Q: What surface of the target does the binder cover?

A: A largely hydrophobic helical stretch and a neighbouring strand and loop, with charged residues around the rim. The target is a type II toxin-antitoxin system RatA family toxin from Oceanospirillales. All structures and outcomes here are computed, so real binding may differ.

Q: These are the sequences.

Target: MKIERRAHVPYSPEQMYALVHDIRSYPEFLPEISDVRILDESADAIAAELEVHKGPVRETFATRNQLRPPGWMSMELVRGPFRHLHGEWHFVAGETGSEVCFQLDFEVKGFGLRMILEPVVGKMADRLVDRFAQRARQIYG

Starting 73-residue minibinder: DEEEEEEEEFSEDEREFIREFRRYLRNAEDVDEFEEFLDELDSESDFTEEEKKIFRRALKYLKKLLKKKKKKQ

Backbone model:
């Protein structure tokens, strides 16, 4: 499944990058993320384990993100119920803020689990840019 | 009984789906939230017609299990 979302926001690439990089805060404003644990952190990478909780669904997966602030961040699968998962964030400066783009490409392992998780993950990913835009308004005004 | 007949005829894909959902059902604290989630999945439109047919048979069975758990609470 492939998802791409774009939005213009009145915040800088640095401001939006900081929100996406702050994985520890995700449970505060992403309803489907119930817990986060940082596994490793350095100047050029961050690895985290995230718990997804939607209705009866409770699943954990881990990613390793490569960091190129302020304009780019990737997500690579470390472990979880996926055959593959790759995400990318782009933050591009404009005249009065930035354009935020999120891309996600994933495949859930097995037919049965895919029928359960693909709708959950897909809807989370579709809303993700708007959730961060809303968080930016809350944090930056 | 309809439950017995459907279980015996489930494909490997349907059995895998039922197995994963039974795992979630066993640990669920809010039966009403579980039922709402099943209704959302039933209305999901991104699947192929073939996938939806397999899915509907499994969902009918799971909804019966959910009703049994709801009565025990």
């Amino acid at each position: 499944m492939k998802i791409e979302r774009r939005a213009h926001v009145p915040y800088s690439p640095e401001q939006m990058y900081a929100l996406v990089h702050d994985i520890r805060s995700y449970p505060e404003f992403l309803p489907e993320i119930s817990d986060v644990r940082i596994l490793d952190e350095s100047a050029d990478a961050i690895a985290a384990e995230l718990e997804v909780h939607k209705g009866p669904v409770r699943e954990t997966f881990a990613t390793r993100n490569q960091l190129r602030p302020p304009g780019w961040m990737s997500m690579e699968l470390v472990r979880g119920p996926f055959r593959h998962l790759h995400g990318e964030w782009h933050f591009v400066a404009g005249e009065t803020g930035s354009e935020v783009c999120f891309q996600l490409d994933f495949e859930v392992k097995g037919f049965g689990l895919r029928m359960i998780l693909e709708p959950v993950v897909g809807k989370m990913a579709d809303r993700l840019v708007d959730r961060f835009a809303q968080r930016a308004r809350q944090i930056y005004g | 009984d309809e439950e017995e007949e459907e279980e015996e005829e489930f494909s490997e894909d349907e059995r895998e789906f039922i197995r994963e959902f039974r795992r979630y059902l066993r640990n669920a604290e809010d039966v009403d939230e579980f039922e709402e989630f099943l209704d959302e999945l039933d209305s999901e439109s991104d699947f192929t017609e073939e996938e939806k047919k397999i899915f509907r048979r499994a969902l009918k069975y799971l909804k019966k299990l959910l009703k049994k758990k709801k009565k025990k609470q």

Each design adds substitutions to the best binder so far, the template. What does p.Asp13Lys/p.Glu51Lys do?

A: Predicted affinity rises sharply, making this the template. Both positions still touch the target's Phe111, while 51, in helix 4, trades a salt bridge with target Arg114 for one with Glu118. Removing acids may suit this rim, though neither substitution is tested alone.

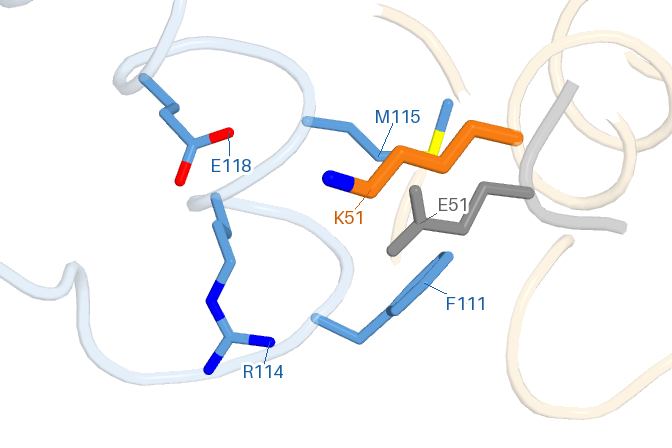
p.Glu51Lys near target Phe111, Arg114, Met115 and Glu118, with the old side chain gray, the new orange and target residues blue. Only one of the repeated predictions is pictured each time, with dashes for its possible hydrogen bonds; the description keeps to bonds found in a majority of the models.

Q: And p.Glu20Asp/p.Arg22Lys?

A: Predicted affinity holds level, so the template stays. The shorter Asp20, in helix 2, gains a hydrogen bond to the target's Leu113 backbone, but binder Glu16 loses its bond to Gly112, perhaps cancelling the gain. Position 22 makes no lasting contact.

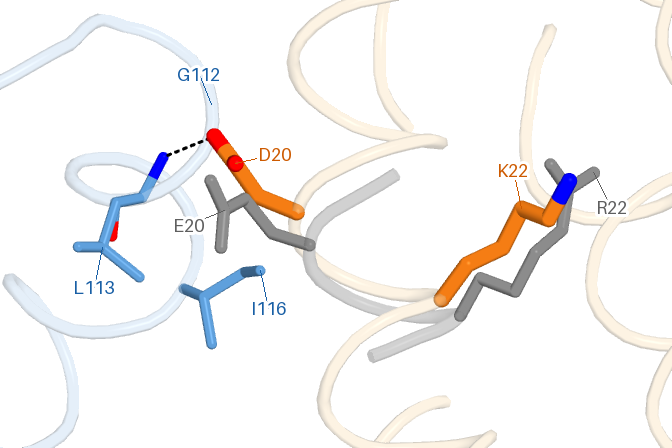
p.Glu20Asp/p.Arg22Lys with target Gly112, Leu113 and Ile116.

Q: What about p.Asp1Ser/p.Glu16Ser/p.Phe21Leu?

A: It comes out ahead in the prediction and becomes the template. Ser16 keeps the backbone bond to target Gly112, Leu21 still meets Ile116, and position 1 stays out of contact. Smaller side chains may seat helix 2 better, since binder Phe17 now reaches Gly112, but the credit cannot be divided.

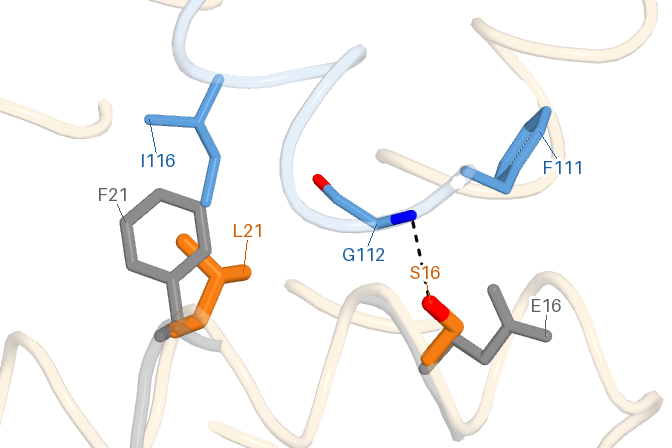
p.Glu16Ser/p.Phe21Leu beside target Phe111, Gly112 and Ile116.

Q: How does p.Glu8Ala/p.Glu20Asp fare?

A: It ranks worse. Asp20 again bonds to the target's Leu113 backbone, and position 8, in helix 1, has no stable contact before or after. The contacts leave the drop unexplained.

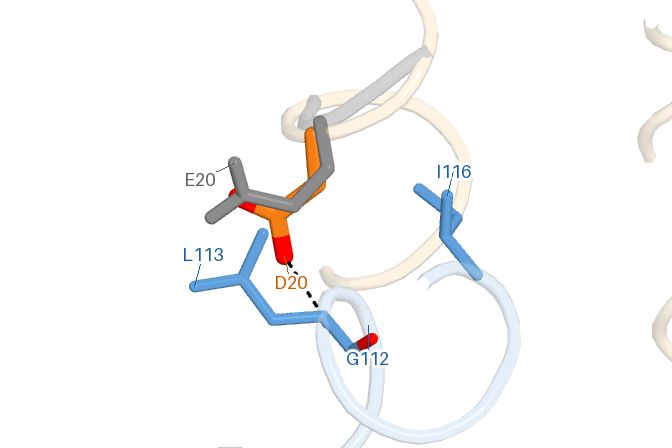
p.Glu20Asp with target Gly112, Leu113 and Ile116.

Q: And p.Glu20Asp/p.Asp42Glu?

A: The predicted effect is neutral, and the template is kept. Position 42, in helix 3, stays off the target, while Asp20 forms the same backbone bond. An extra hydrogen bond need not bring a gain.

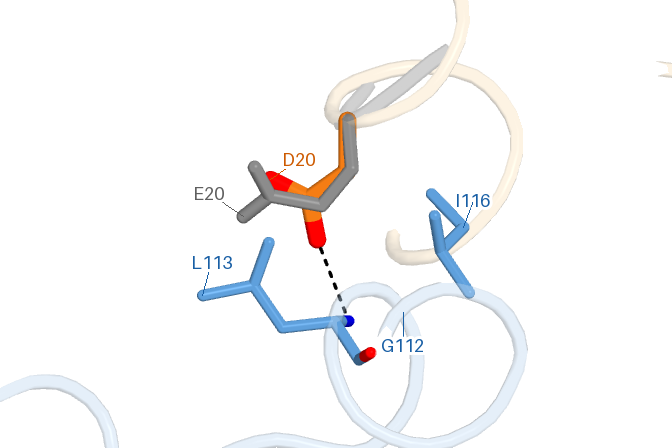
p.Glu20Asp beside target Gly112, Leu113 and Ile116.

Q: What happens with p.Phe17Leu/p.Ala58Val?

A: Predicted affinity barely moves, so neither is adopted. Leu17 covers target Gly112, Met115 and Ile116 as phenylalanine does, suggesting that an aromatic ring is optional here. Position 58 remains outside the interface.

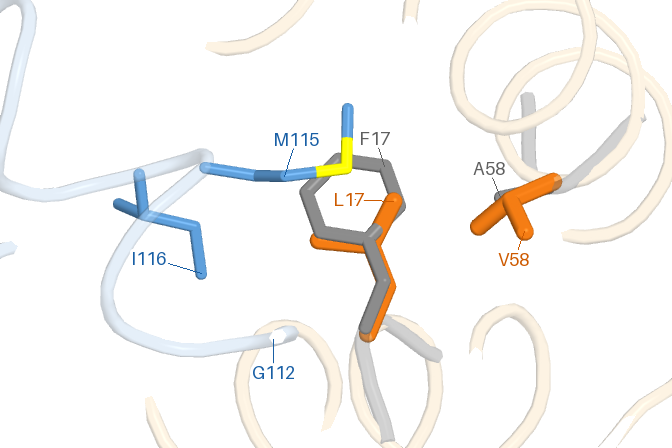
p.Phe17Leu/p.Ala58Val with target Gly112, Met115 and Ile116.

Q: And p.Glu33His/p.Phe55Trp?

A: The pair is expected to hurt. Position 33 shifts from target Gly55 to Pro56. Binder Phe55 only grazes Met115, whereas tryptophan bonds to its backbone and lies against it and Ile116. However, the binder's Leu41, Phe47 and Lys51 each lose a contact, so the larger ring may crowd its neighbours.

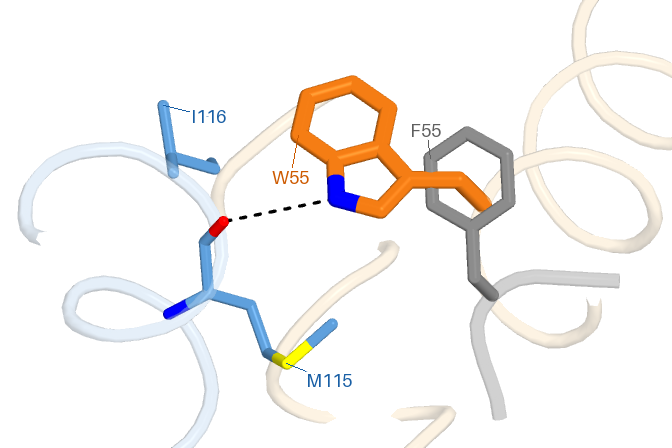
p.Phe55Trp beside target Met115 and Ile116.

Q: What does p.Ser16Val/p.Arg23Asn/p.Tyr24Phe do?

A: Predicted affinity falls steeply, and the binder cannot be placed reliably. In the template, Ser16 bonds to target Gly112, while Arg23 and Tyr24 engage Glu59 through a salt bridge and a hydrogen bond. Removing a charge and two hydroxyls plausibly loosens helix 2, though the new contacts are unknown.

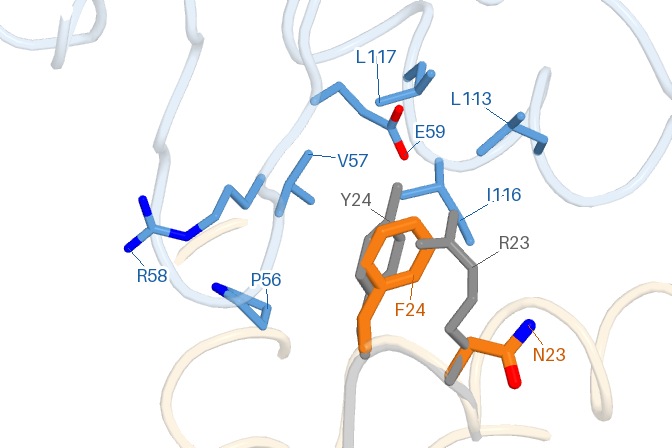
p.Arg23Asn/p.Tyr24Phe with target Pro56, Val57, Glu59, Leu113 and Ile116.

Q: How about p.Glu6Ile/p.Phe17Leu/p.Phe47Asp?

A: It comes out behind in the prediction. Position 6 never engages the target, but Leu17 and the loop residue Asp47 both lose target Met115. Since Leu17 is tolerated earlier, the likelier cause is an acid replacing a ring beside that greasy side chain.

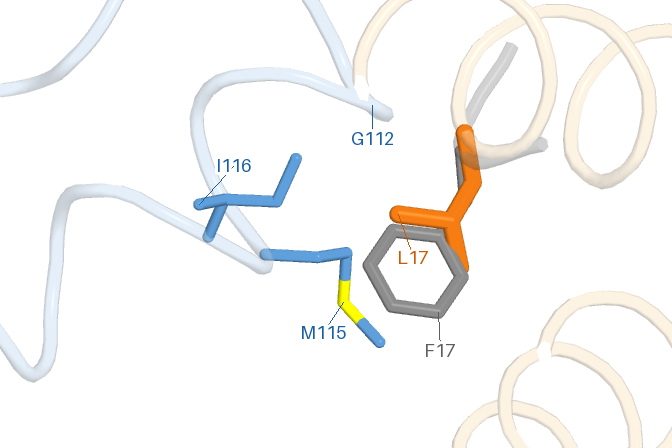
p.Phe17Leu beside target Gly112, Met115 and Ile116.

Q: And p.Lys13Tyr/p.Ser16Asp?

A: It ranks far worse. Tyr13 still touches target Phe111 and Asp16 still bonds to Gly112, so the contacts offer no explanation. Losing a positive charge and adding a negative one may matter, as both improvements so far remove acids here.

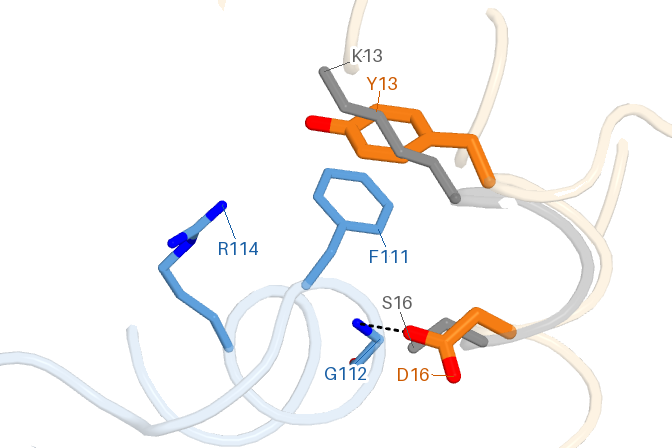
p.Lys13Tyr/p.Ser16Asp near target Phe111, Gly112 and Arg114.

Q: What of p.Ser16Gln/p.Phe37Val/p.Glu40Tyr?

A: The predicted effect is strongly negative. Gln16 loses the bond to target Gly112. In helix 3, Phe37 spans the target's Pro56, Val57, Ile116 and Val120, but valine reaches only Lys54. Tyr40 replaces salt bridges to target Lys54 and Lys123 with packing and hydrogen bonds to Glu32 and Lys123. These apparently cannot offset the losses.

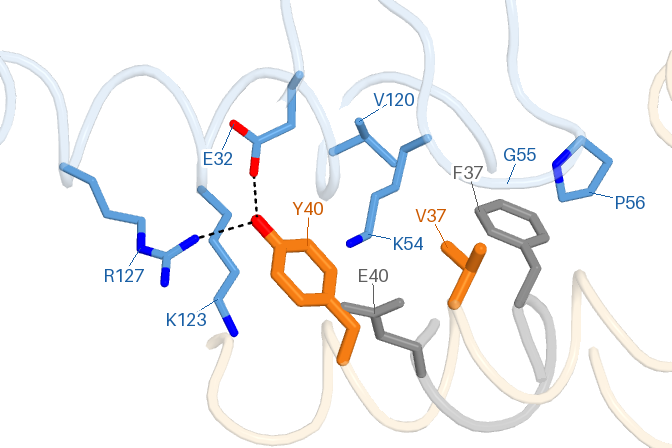
p.Phe37Val/p.Glu40Tyr with target Glu32, Lys54, Pro56, Val120 and Lys123.

Q: And p.Phe17Leu/p.Tyr24Leu/p.Phe47His?

A: Predicted affinity falls. Leu24 keeps target Pro56, Val57 and Ile116 but gives up Leu113 and the Glu59 hydrogen bond, suggesting that hydrophobicity alone cannot replace tyrosine. His47 retains target Met115, while Leu17 loses it.

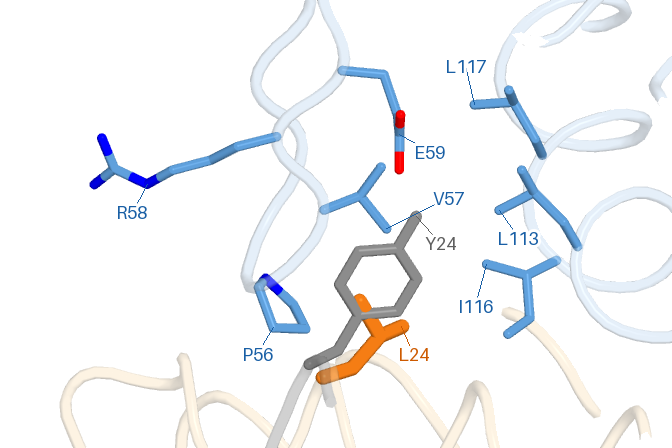
p.Tyr24Leu among target Pro56, Val57, Glu59, Leu113 and Ile116.

Q: How does p.Phe17Tyr/p.Tyr24His/p.Glu40Gln do?

A: It comes out far behind in the prediction. Tyr17 keeps phenylalanine's contacts, and His24 preserves the bond to target Glu59 but misses Leu113. Uncharged Gln40 forfeits both salt bridges. That loss may contribute, as may added polarity against the hydrophobic patch.

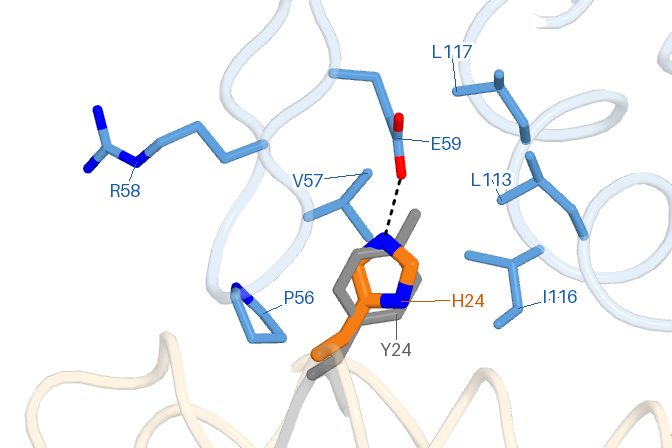
p.Tyr24His among target Pro56, Val57, Glu59, Leu113 and Ile116.

Q: And p.Glu20Asp/p.Lys51Pro/p.Leu66Val?

A: This is expected to hurt badly. Asp20 bonds to target Leu113 but leaves Gly112, Pro51 loses Phe111, and position 66 stays clear of the target. Proline lacks both lysine's charge and a backbone NH, so it may also distort helix 4.

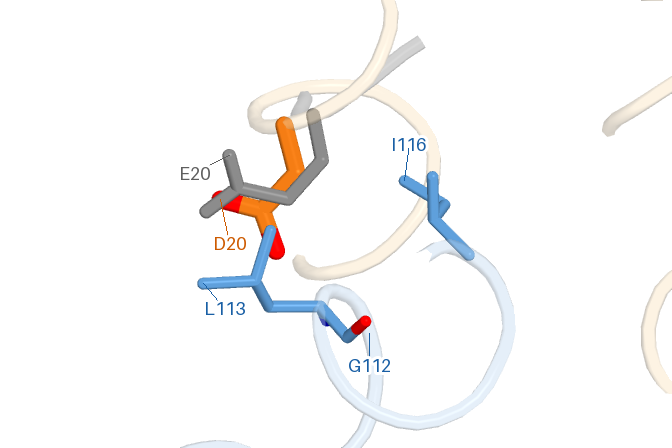
p.Glu20Asp near target Gly112, Leu113 and Ile116.

Q: What about p.Tyr24Ile/p.Ser45Phe/p.Lys53Ala?

A: The design ranks worse. Like leucine, Ile24 loses target Glu59 and Leu113, a plausible cause. The loop residue Phe45 touches only target Pro119, as serine does, and position 53 has no contact either way.

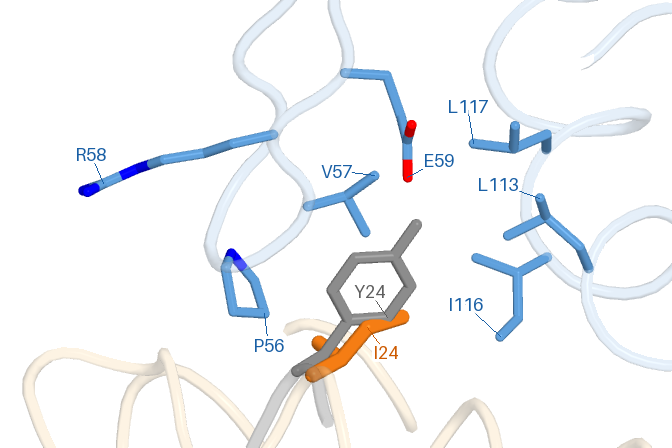
p.Tyr24Ile among target Pro56, Val57, Glu59, Leu113 and Ile116.

Q: And p.Arg23Lys/p.Tyr24Arg?

A: Predicted affinity falls sharply. Lys23 lets go of target Glu59, and Arg24 takes over the salt bridge but loses all of tyrosine's packing. Binder Phe37 and Leu41 also leave Ile116. Charge pairing seems a poor trade for that hydrophobic cover.

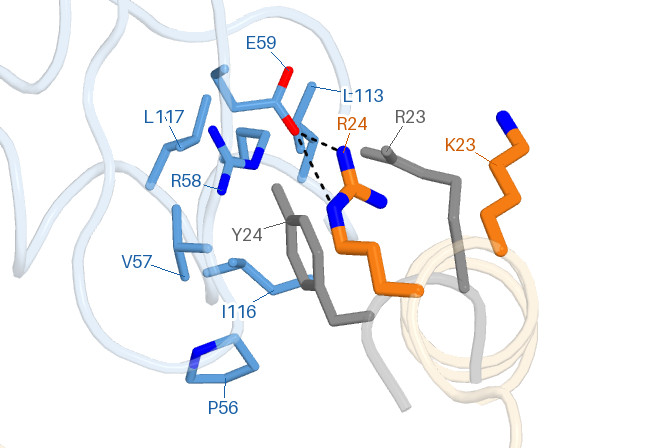
p.Arg23Lys/p.Tyr24Arg with target Pro56, Val57, Glu59, Leu113 and Ile116.

Q: Which design is best overall?

A: The one carrying p.Asp1Ser/p.Asp13Lys/p.Glu16Ser/p.Phe21Leu/p.Glu51Lys, which ranks far better than the start and has a confidently predicted interface.

Its sequence: SEEEEEEEEFSEKERSFIRELRRYLRNAEDVDEFEEFLDELDSESDFTEEKKKIFRRALKYLKKLLKKKKKKQ

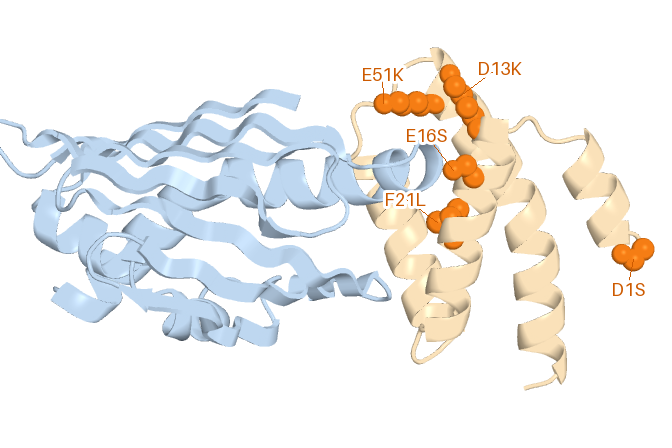
The final complex, with the target pale blue, the binder pale orange and side chains that differ from the start as orange spheres.

Q: What does this target want from a binder?

A: The predictions favor hydrophobic cover of its Met115, Ile116 and Pro56–Val57 patch, supplied by the binder's Phe17, Leu21, Phe37, Leu41 and Phe47, with leucine tolerated at 17. They favor tyrosine at 24, which combines broad packing with a bond to target Glu59; every design replacing it ranks worse, though each carries other substitutions.

Around the rim, they favor lysines at binder positions 13 and 51 beside target Phe111, a small serine at 16 against Gly112, Arg23 opposite Glu59, and Glu40 facing Lys54 and Lys123. They suggest avoiding acids at 13, 16, 47 and 51, proline at 51, a small side chain at 37, and extra bulk at 55 that costs neighbouring contacts.